# Mutating a minibinder against a GST C-terminal domain

The surface this binder covers is mostly helical, a patch of small aliphatic residues and tyrosines bordered by arginines. It belongs to a GST C-terminal domain-containing protein from Hypocreales.

Target sequence: MEIAVQLTGWFQPLVGWREYNKASVDKSSQAALKAVNIVETHLSNRAFLVGETLSAADYVCAGLVYRGFQYFFDRNWRQHHPNVSQWYEVVTSQPAYLATTEKLQLLEQPALVNKPPSETTIRINRLRLSKTSKVNSRYILMLRKRDSGRARNAKKRD

Starting minibinder, 89 residues: MRELVREIERLVESGGDRDELIDRLAELAEEVVESGADPESFAIALRLAEEVLRRADESGDEELRAEVVRMILYLAHYVADNYPDREES

Co-folded model of the target and the binder:
């Protein structure tokens, strides 16, 4: 949860989803990097976050950090964070992950910098938001259809 | 939310119908989003998703596995894009 909180404060002002403030972005970026460094250290002697095998914790954390890999975690950063980078590759290569989510193309350089977003950046990331919203809308639509047809679950109170 | 959690726990413990499990998990995900994905609700959803995922793995039920992962990623991506937007306003 803390990684996601700090990542939103880092990337959202830079893509125009929230008001930009340089000091606030600096604070969020430093906190996000500290949180990810804890994950890097935790993975130094294990392949997965909890236990010896891939679990729900790995899928959720991969989902929480994907904006970091999308916008900030470039080649140089990944070379300095090999454990989380290798872990992310393993989790995002799973068939169950790929069935639901497009795999990111990893960055050569950061896609966003701590400056007010340009009109071009806002427009490009509005398109990215639209793609994410379509995927989320499809999932919500599936949930609604399933719920409508499955009212019988309320009968099994025993 | 408490009733839904209890129902999911019962279905997991009893080896209950997987379609019911999928439906209950989808309802849980919707409730977590409606609550603003507060840390406690999110943690509860993940704990239950882990239990169902382990069951899918033990039974070799690839459809259940995929649907559980879909639910997990839906919640995680929601948090990644929206949290803490609601706290700032």

All structures and binding changes here are computed predictions, unconfirmed by measurement. Each design mutates the parent, meaning the best design so far. Residues belong to the binder unless marked as the target's.

## Ala76 to Leu, Val79 to Trp, Pro84 to Trp

Does this design retain less affinity than the parent? Yes, far less is predicted. On helix 4, Ala76 fits against target Val60, Gly63 and Leu64. Both Leu76 and Trp79 lose target Leu64, loop residue Trp84 finds new partners, and the binder shifts. Crowding is plausible, though no single mutation can be blamed.

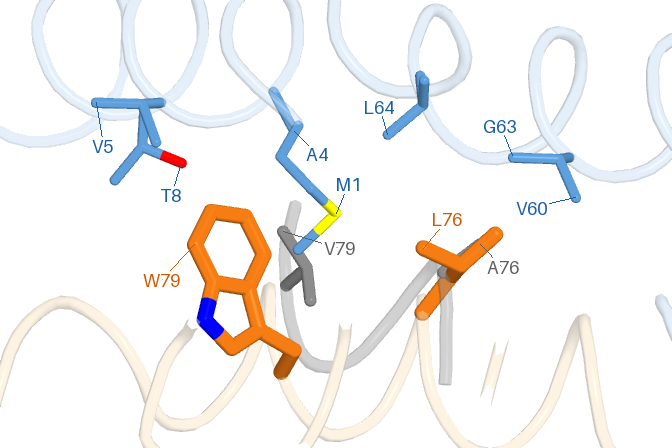
Ala76 to Leu and Val79 to Trp (old side chains gray, new orange), with target Met1, Val60, Gly63 and Leu64 (blue). The close-ups each come from a single predicted structure, whose polar contacts are dashed; some don't hold up in repeat predictions, and the text doesn't count them.

## Ile22 to Leu, Ala26 to Glu, Glu50 to Leu

Do these mutations strengthen, weaken or preserve binding? They weaken it, by this prediction. On helix 2, Leu22 and Glu26 engage target Arg146, but Glu26 also approaches the like charge of target Asp147. On helix 3, Leu50 cannot make glutamate's hydrogen bond to the backbone of target Ala56. The binder shifts, and either cost may contribute.

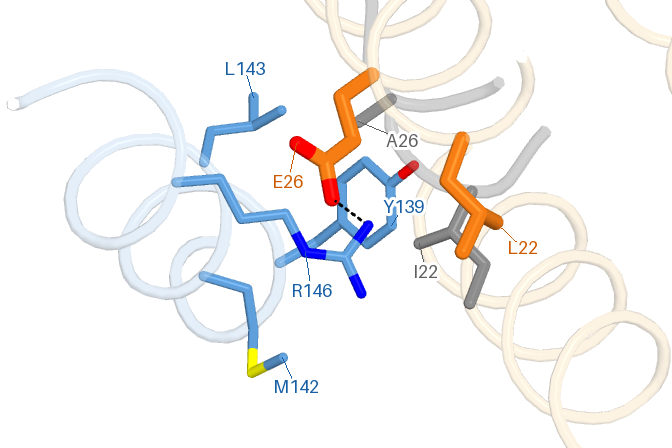
Ala26 to Glu and Ile22 to Leu, with target Leu143 and Arg146.

## Arg24 to Asn

Should this count as a downgrade? No, it is modelled as a lateral move. Neither side chain at this helix 2 position keeps a lasting target contact, and the parent stays.

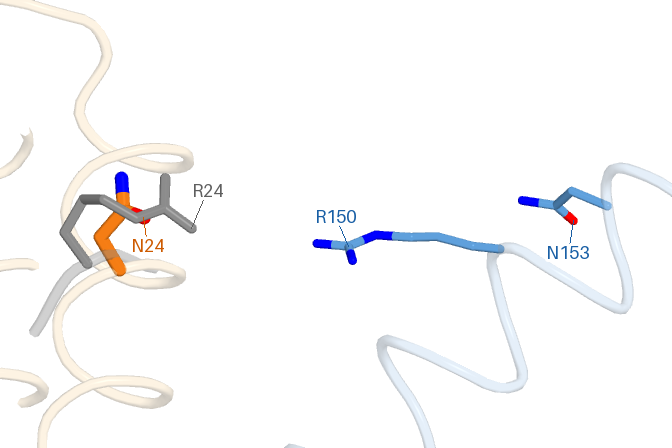
Arg24 to Asn, with target Arg150 and Asn153.

## Arg24 to His, Ile72 to Ser

Does this pair damage binding? It does; predicted binding suffers. Ile72 on helix 4 nestles against target Ala56, Tyr59 and Val60, which the small, polar serine hardly reaches. Position 24 still makes no lasting contact, so lost hydrophobic packing is the likelier cause.

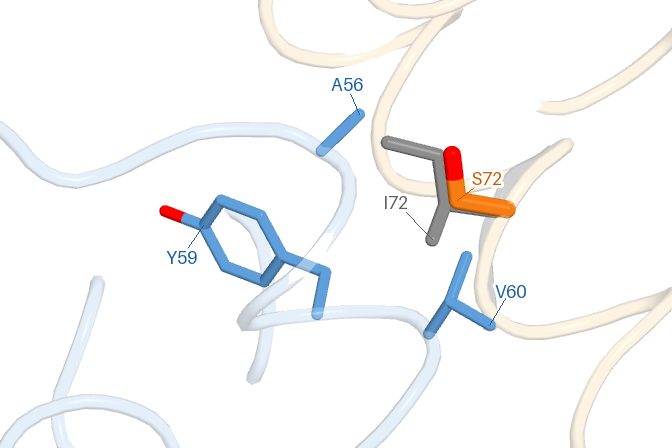
Ile72 to Ser, with target Ala56, Tyr59 and Val60.

## Met71 to Ile

How well does the binder bind after this mutation? About as well as before, the prediction suggests. Met71 on helix 4 only grazes target Tyr139, and losing that touch appears to cost little. The parent stays.

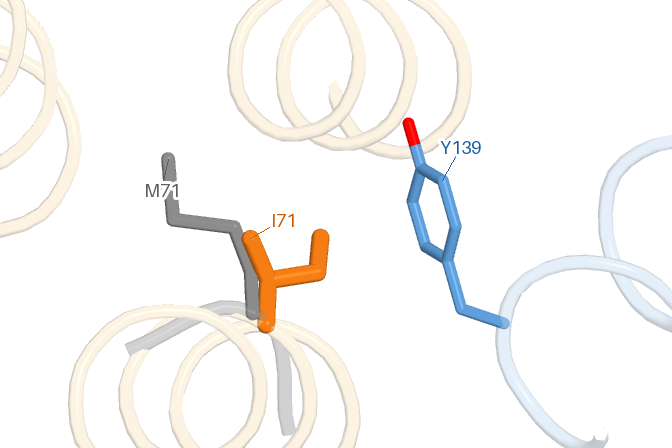
Met71 to Ile, with target Tyr139.

## Ile22 to Val, Leu53 to Ile

Does this pair favor binding or disfavor it? It is predicted to disfavor it. Position 22 still brushes target Arg146, and position 53 on helix 3 still meets target Ala56, so their contacts explain little. Losses elsewhere, including Glu50's hydrogen bond, may matter.

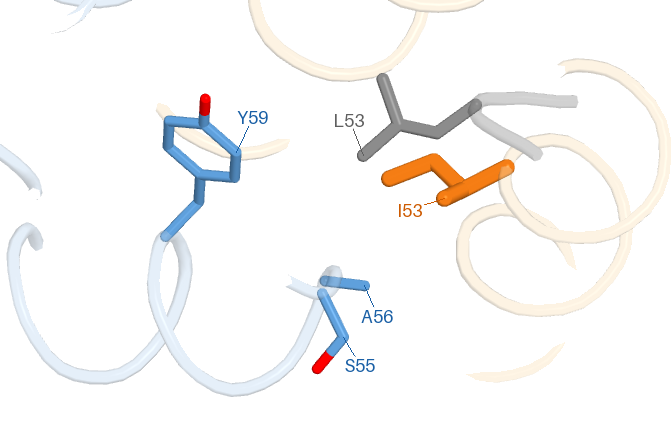
Leu53 to Ile, with target Ser55, Ala56 and Tyr59.

## Val69 to Met

Does this design retain less affinity than the parent? Yes, its computed affinity is much lower. On helix 4, both side chains lie against target Tyr59 and Ala96, so the contacts do not explain the drop. Perhaps the longer methionine fits poorly in a space suited to compact valine.

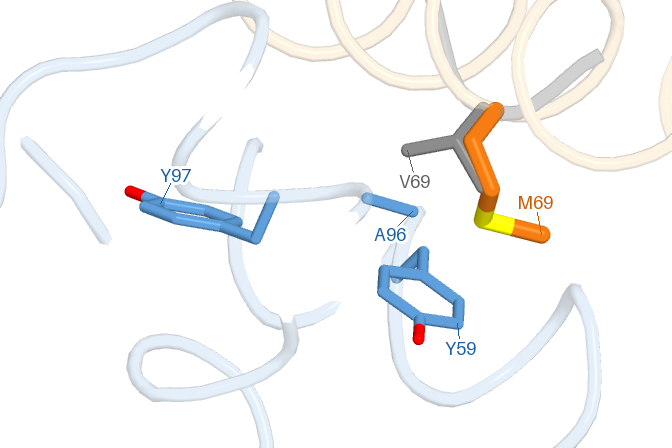
Val69 to Met, with target Tyr59, Ala96 and Tyr97.

## Ala26 to Val

Is binding strengthened, weakened or preserved? Preserved, by the computed estimate. Position 26 trades target Leu143 for target Arg144, suggesting room for a slightly larger nonpolar group. The parent keeps alanine.

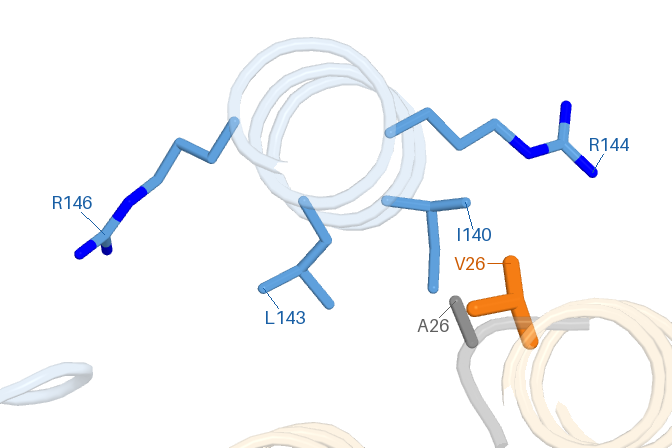
Ala26 to Val, with target Leu143 and Arg144.

## Pro39 to Ile, Ala76 to Ser

Is this design a downgrade from the parent? Yes, a predicted downgrade. Position 39 on helix 3 has no lasting target contact either way, while Ser76 loses target Val60. A hydroxyl may suit this nonpolar spot poorly, although replacing proline could also affect the binder's own helix.

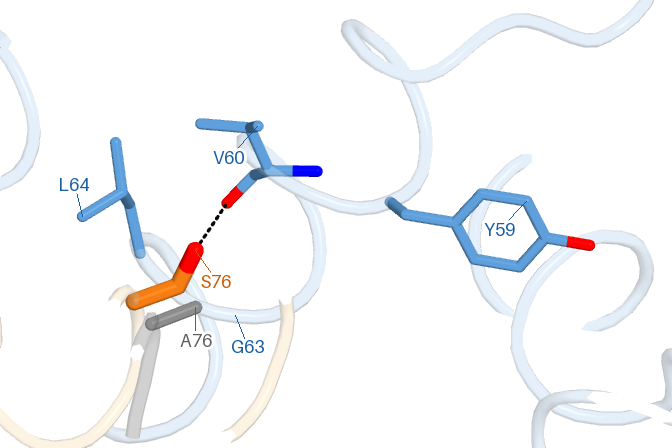
Ala76 to Ser, with target Val60, Gly63 and Leu64.

## Glu20 to Met, Ala49 to Glu

Do these mutations harm binding? They don't; modelled binding is stable. Only glancing contacts vanish at these positions, Glu20's with target Lys156 and Ala49's with target Ala56. The starting design remains the parent.

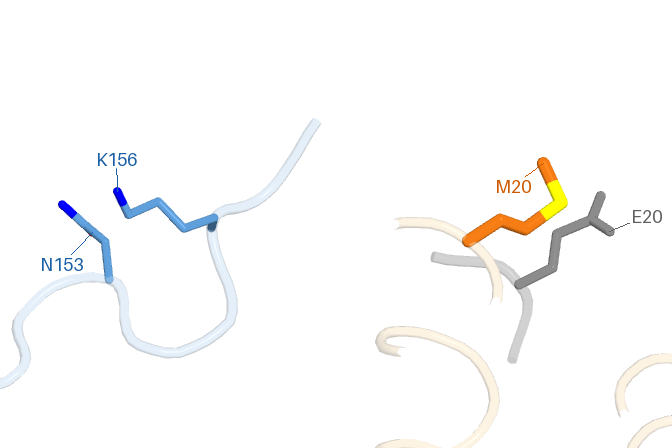
Glu20 to Met, with target Asn153 and Lys156.

## Glu62 to Asp, Glu88 to Ser

How well does this design bind? It is expected to bind better than before. Position 62 on helix 4 holds no target contact in either form, and Ser88 in the tail gives up a faint touch on target Arg18. The contacts leave the gain unexplained. Both mutations are carried forward.

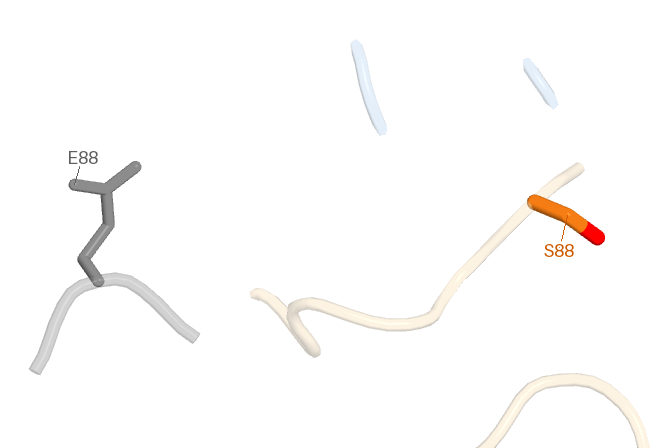
Glu88 to Ser, with the old binder laid onto the new pose and no target residue close enough to draw.

## Pro84 to Thr

Does this mutation favor binding or disfavor it? It favors it, in the prediction. In the current parent Pro84 has no lasting target contact, whereas Thr84 brushes target Thr8, Gln12 and Arg18. Neighboring Tyr83 regains a backbone hydrogen bond to target Thr8, perhaps because the loop settles more freely without proline's ring. Thr84 is kept.

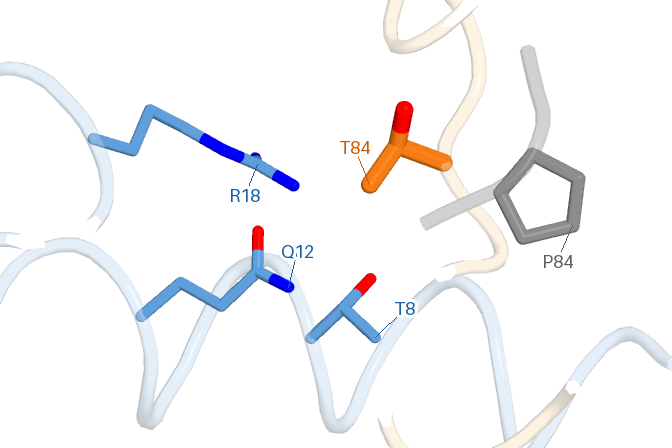
Pro84 to Thr, with target Thr8, Gln12 and Arg18.

## Leu73 to Tyr

Does this design hold less affinity than the parent? Yes, the predicted loss is large. Leu73 on helix 4 rests against target Tyr97. Tyrosine keeps that contact and adds target Thr101, so the partners alone do not explain the result. Its rigid ring or its hydroxyl may be hard to accommodate.

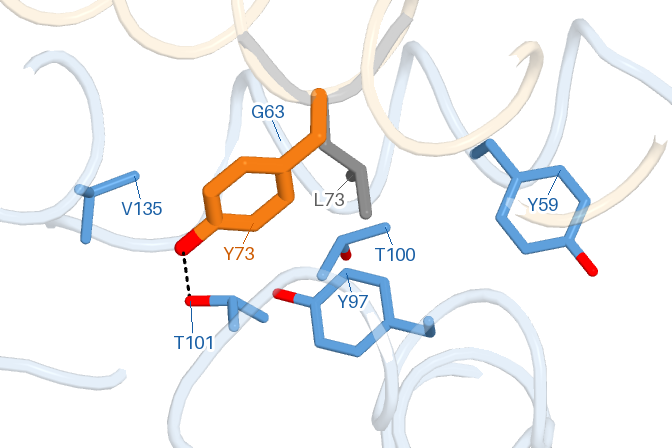
Leu73 to Tyr, with target Tyr59, Tyr97 and Thr101.

## Leu46 to Phe, Asp81 to Leu

Does this pair strengthen, weaken or preserve binding? It weakens it greatly, as modelled. Asp81, at the end of helix 4, forms a salt bridge with target Arg67 and a hydrogen bond with target Tyr66. Leucine can make neither and instead meets target Trp17, Leu129 and Ser133. The lost polar bonds are a likely cause, but Phe46 on helix 3 may contribute, as it reaches beyond target Val60 to target Ala56 and Ala57.

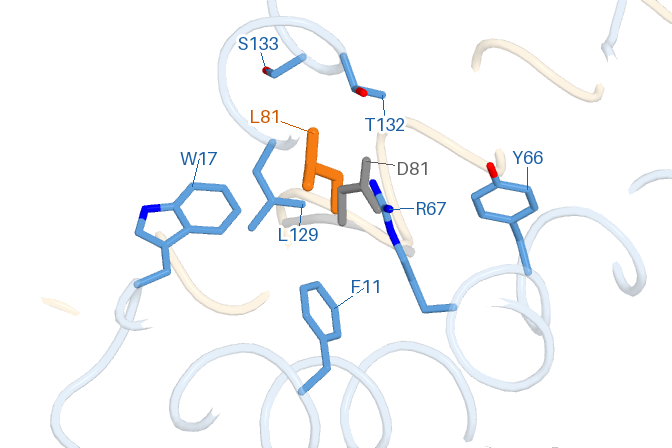
Asp81 to Leu, with target Trp17, Tyr66, Arg67 and Leu129.

## Leu46 to Ile, Arg47 to Ala, Tyr78 to Phe

Should this design be considered a downgrade? No, it is a predicted upgrade. Ile46 keeps leucine's hydrophobic contact with target Val60, while positions 47 and 78 have no lasting target partners before or after. Elsewhere, Ala26 regains target Leu143 and Tyr74 regains target Tyr139. The binder may sit a little better, but no one mutation can take the credit. All three are carried forward.

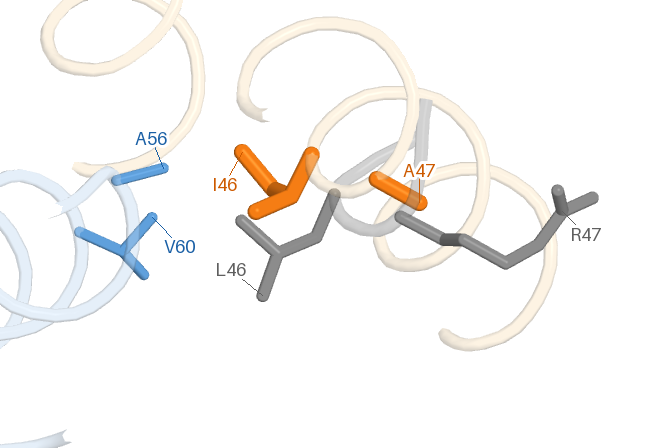
Leu46 to Ile and Arg47 to Ala, with target Ala56 and Val60.

## Asp23 to Asn, Glu50 to Phe, Ala76 to Asp

Do these mutations damage binding? They do; predicted binding suffers severely. The binder cannot be placed reliably, so its new contacts are unknown. In the parent's arrangement, Asp76 would bury a charge against target Val60 and Leu64, and Phe50 would forfeit the hydrogen bond to target Ala56. Either could outweigh any relief from removing Asp23's charge near target Asp147.

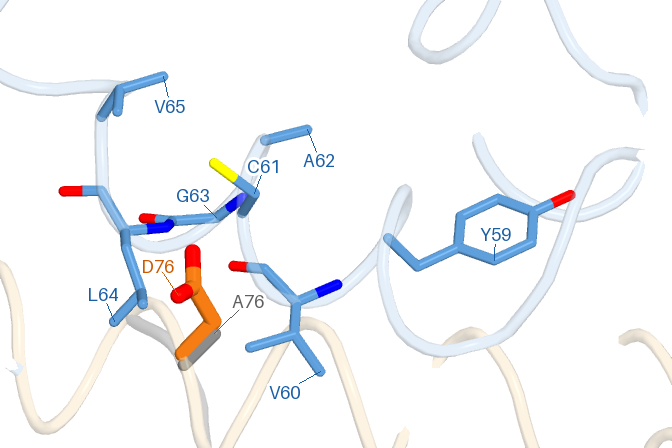
Ala76 to Asp, laid onto the parent's pose, with target Val60, Gly63 and Leu64.

## Asp23 to Leu, Leu53 to Phe

How well does the binder bind after this pair? Its predicted binding is about the same. Leu23 removes the like-charge pairing with target Asp147, and Phe53 covers target Ser55, Ala56 and Tyr59 as leucine does. A ring seems tolerated here, but neither mutation is kept.

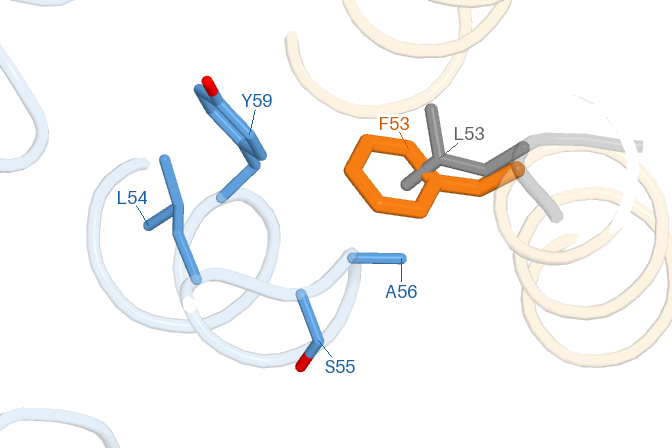
Leu53 to Phe, with target Ser55, Ala56 and Tyr59.

## What this target wants from a binder

The best design carries Leu46 to Ile, Arg47 to Ala, Glu62 to Asp, Tyr78 to Phe, Pro84 to Thr and Glu88 to Ser. It is predicted to bind far better than the start, with a confidently modelled interface.

Its sequence: MRELVREIERLVESGGDRDELIDRLAELAEEVVESGADPESFAIAIALAEEVLRRADESGDDELRAEVVRMILYLAHFVADNYTDRESS

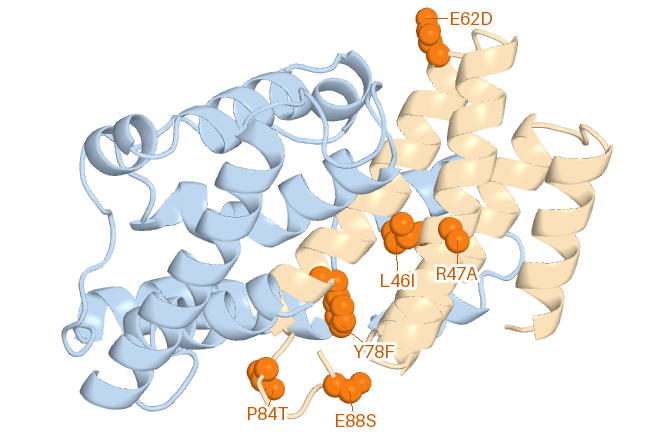
The final complex, with the target pale blue, the binder pale orange and the side chains that differ from the start as orange spheres.

The predictions favor a closely fitted nonpolar face on helix 4: compact Val69 against target Tyr59 and Ala96, Ile72 across target Ala56, Tyr59 and Val60, Leu73 against target Tyr97, and small Ala76 over target Gly63. Hydrophobic residues at 46 and 53 support it from helix 3. The favored designs also keep two acidic anchors, Glu50 for the backbone of target Ala56 and Asp81 for target Tyr66 and Arg67.

The clearest mutations to avoid are methionine at 69 and tyrosine at 73. Designs with several mutations also argue, less directly, against serine at 72, larger or polar residues at 76, and nonpolar replacements for either anchor. The predicted gains come from designs that leave this core intact, making conservative or peripheral changes and replacing proline with threonine in the loop after helix 4.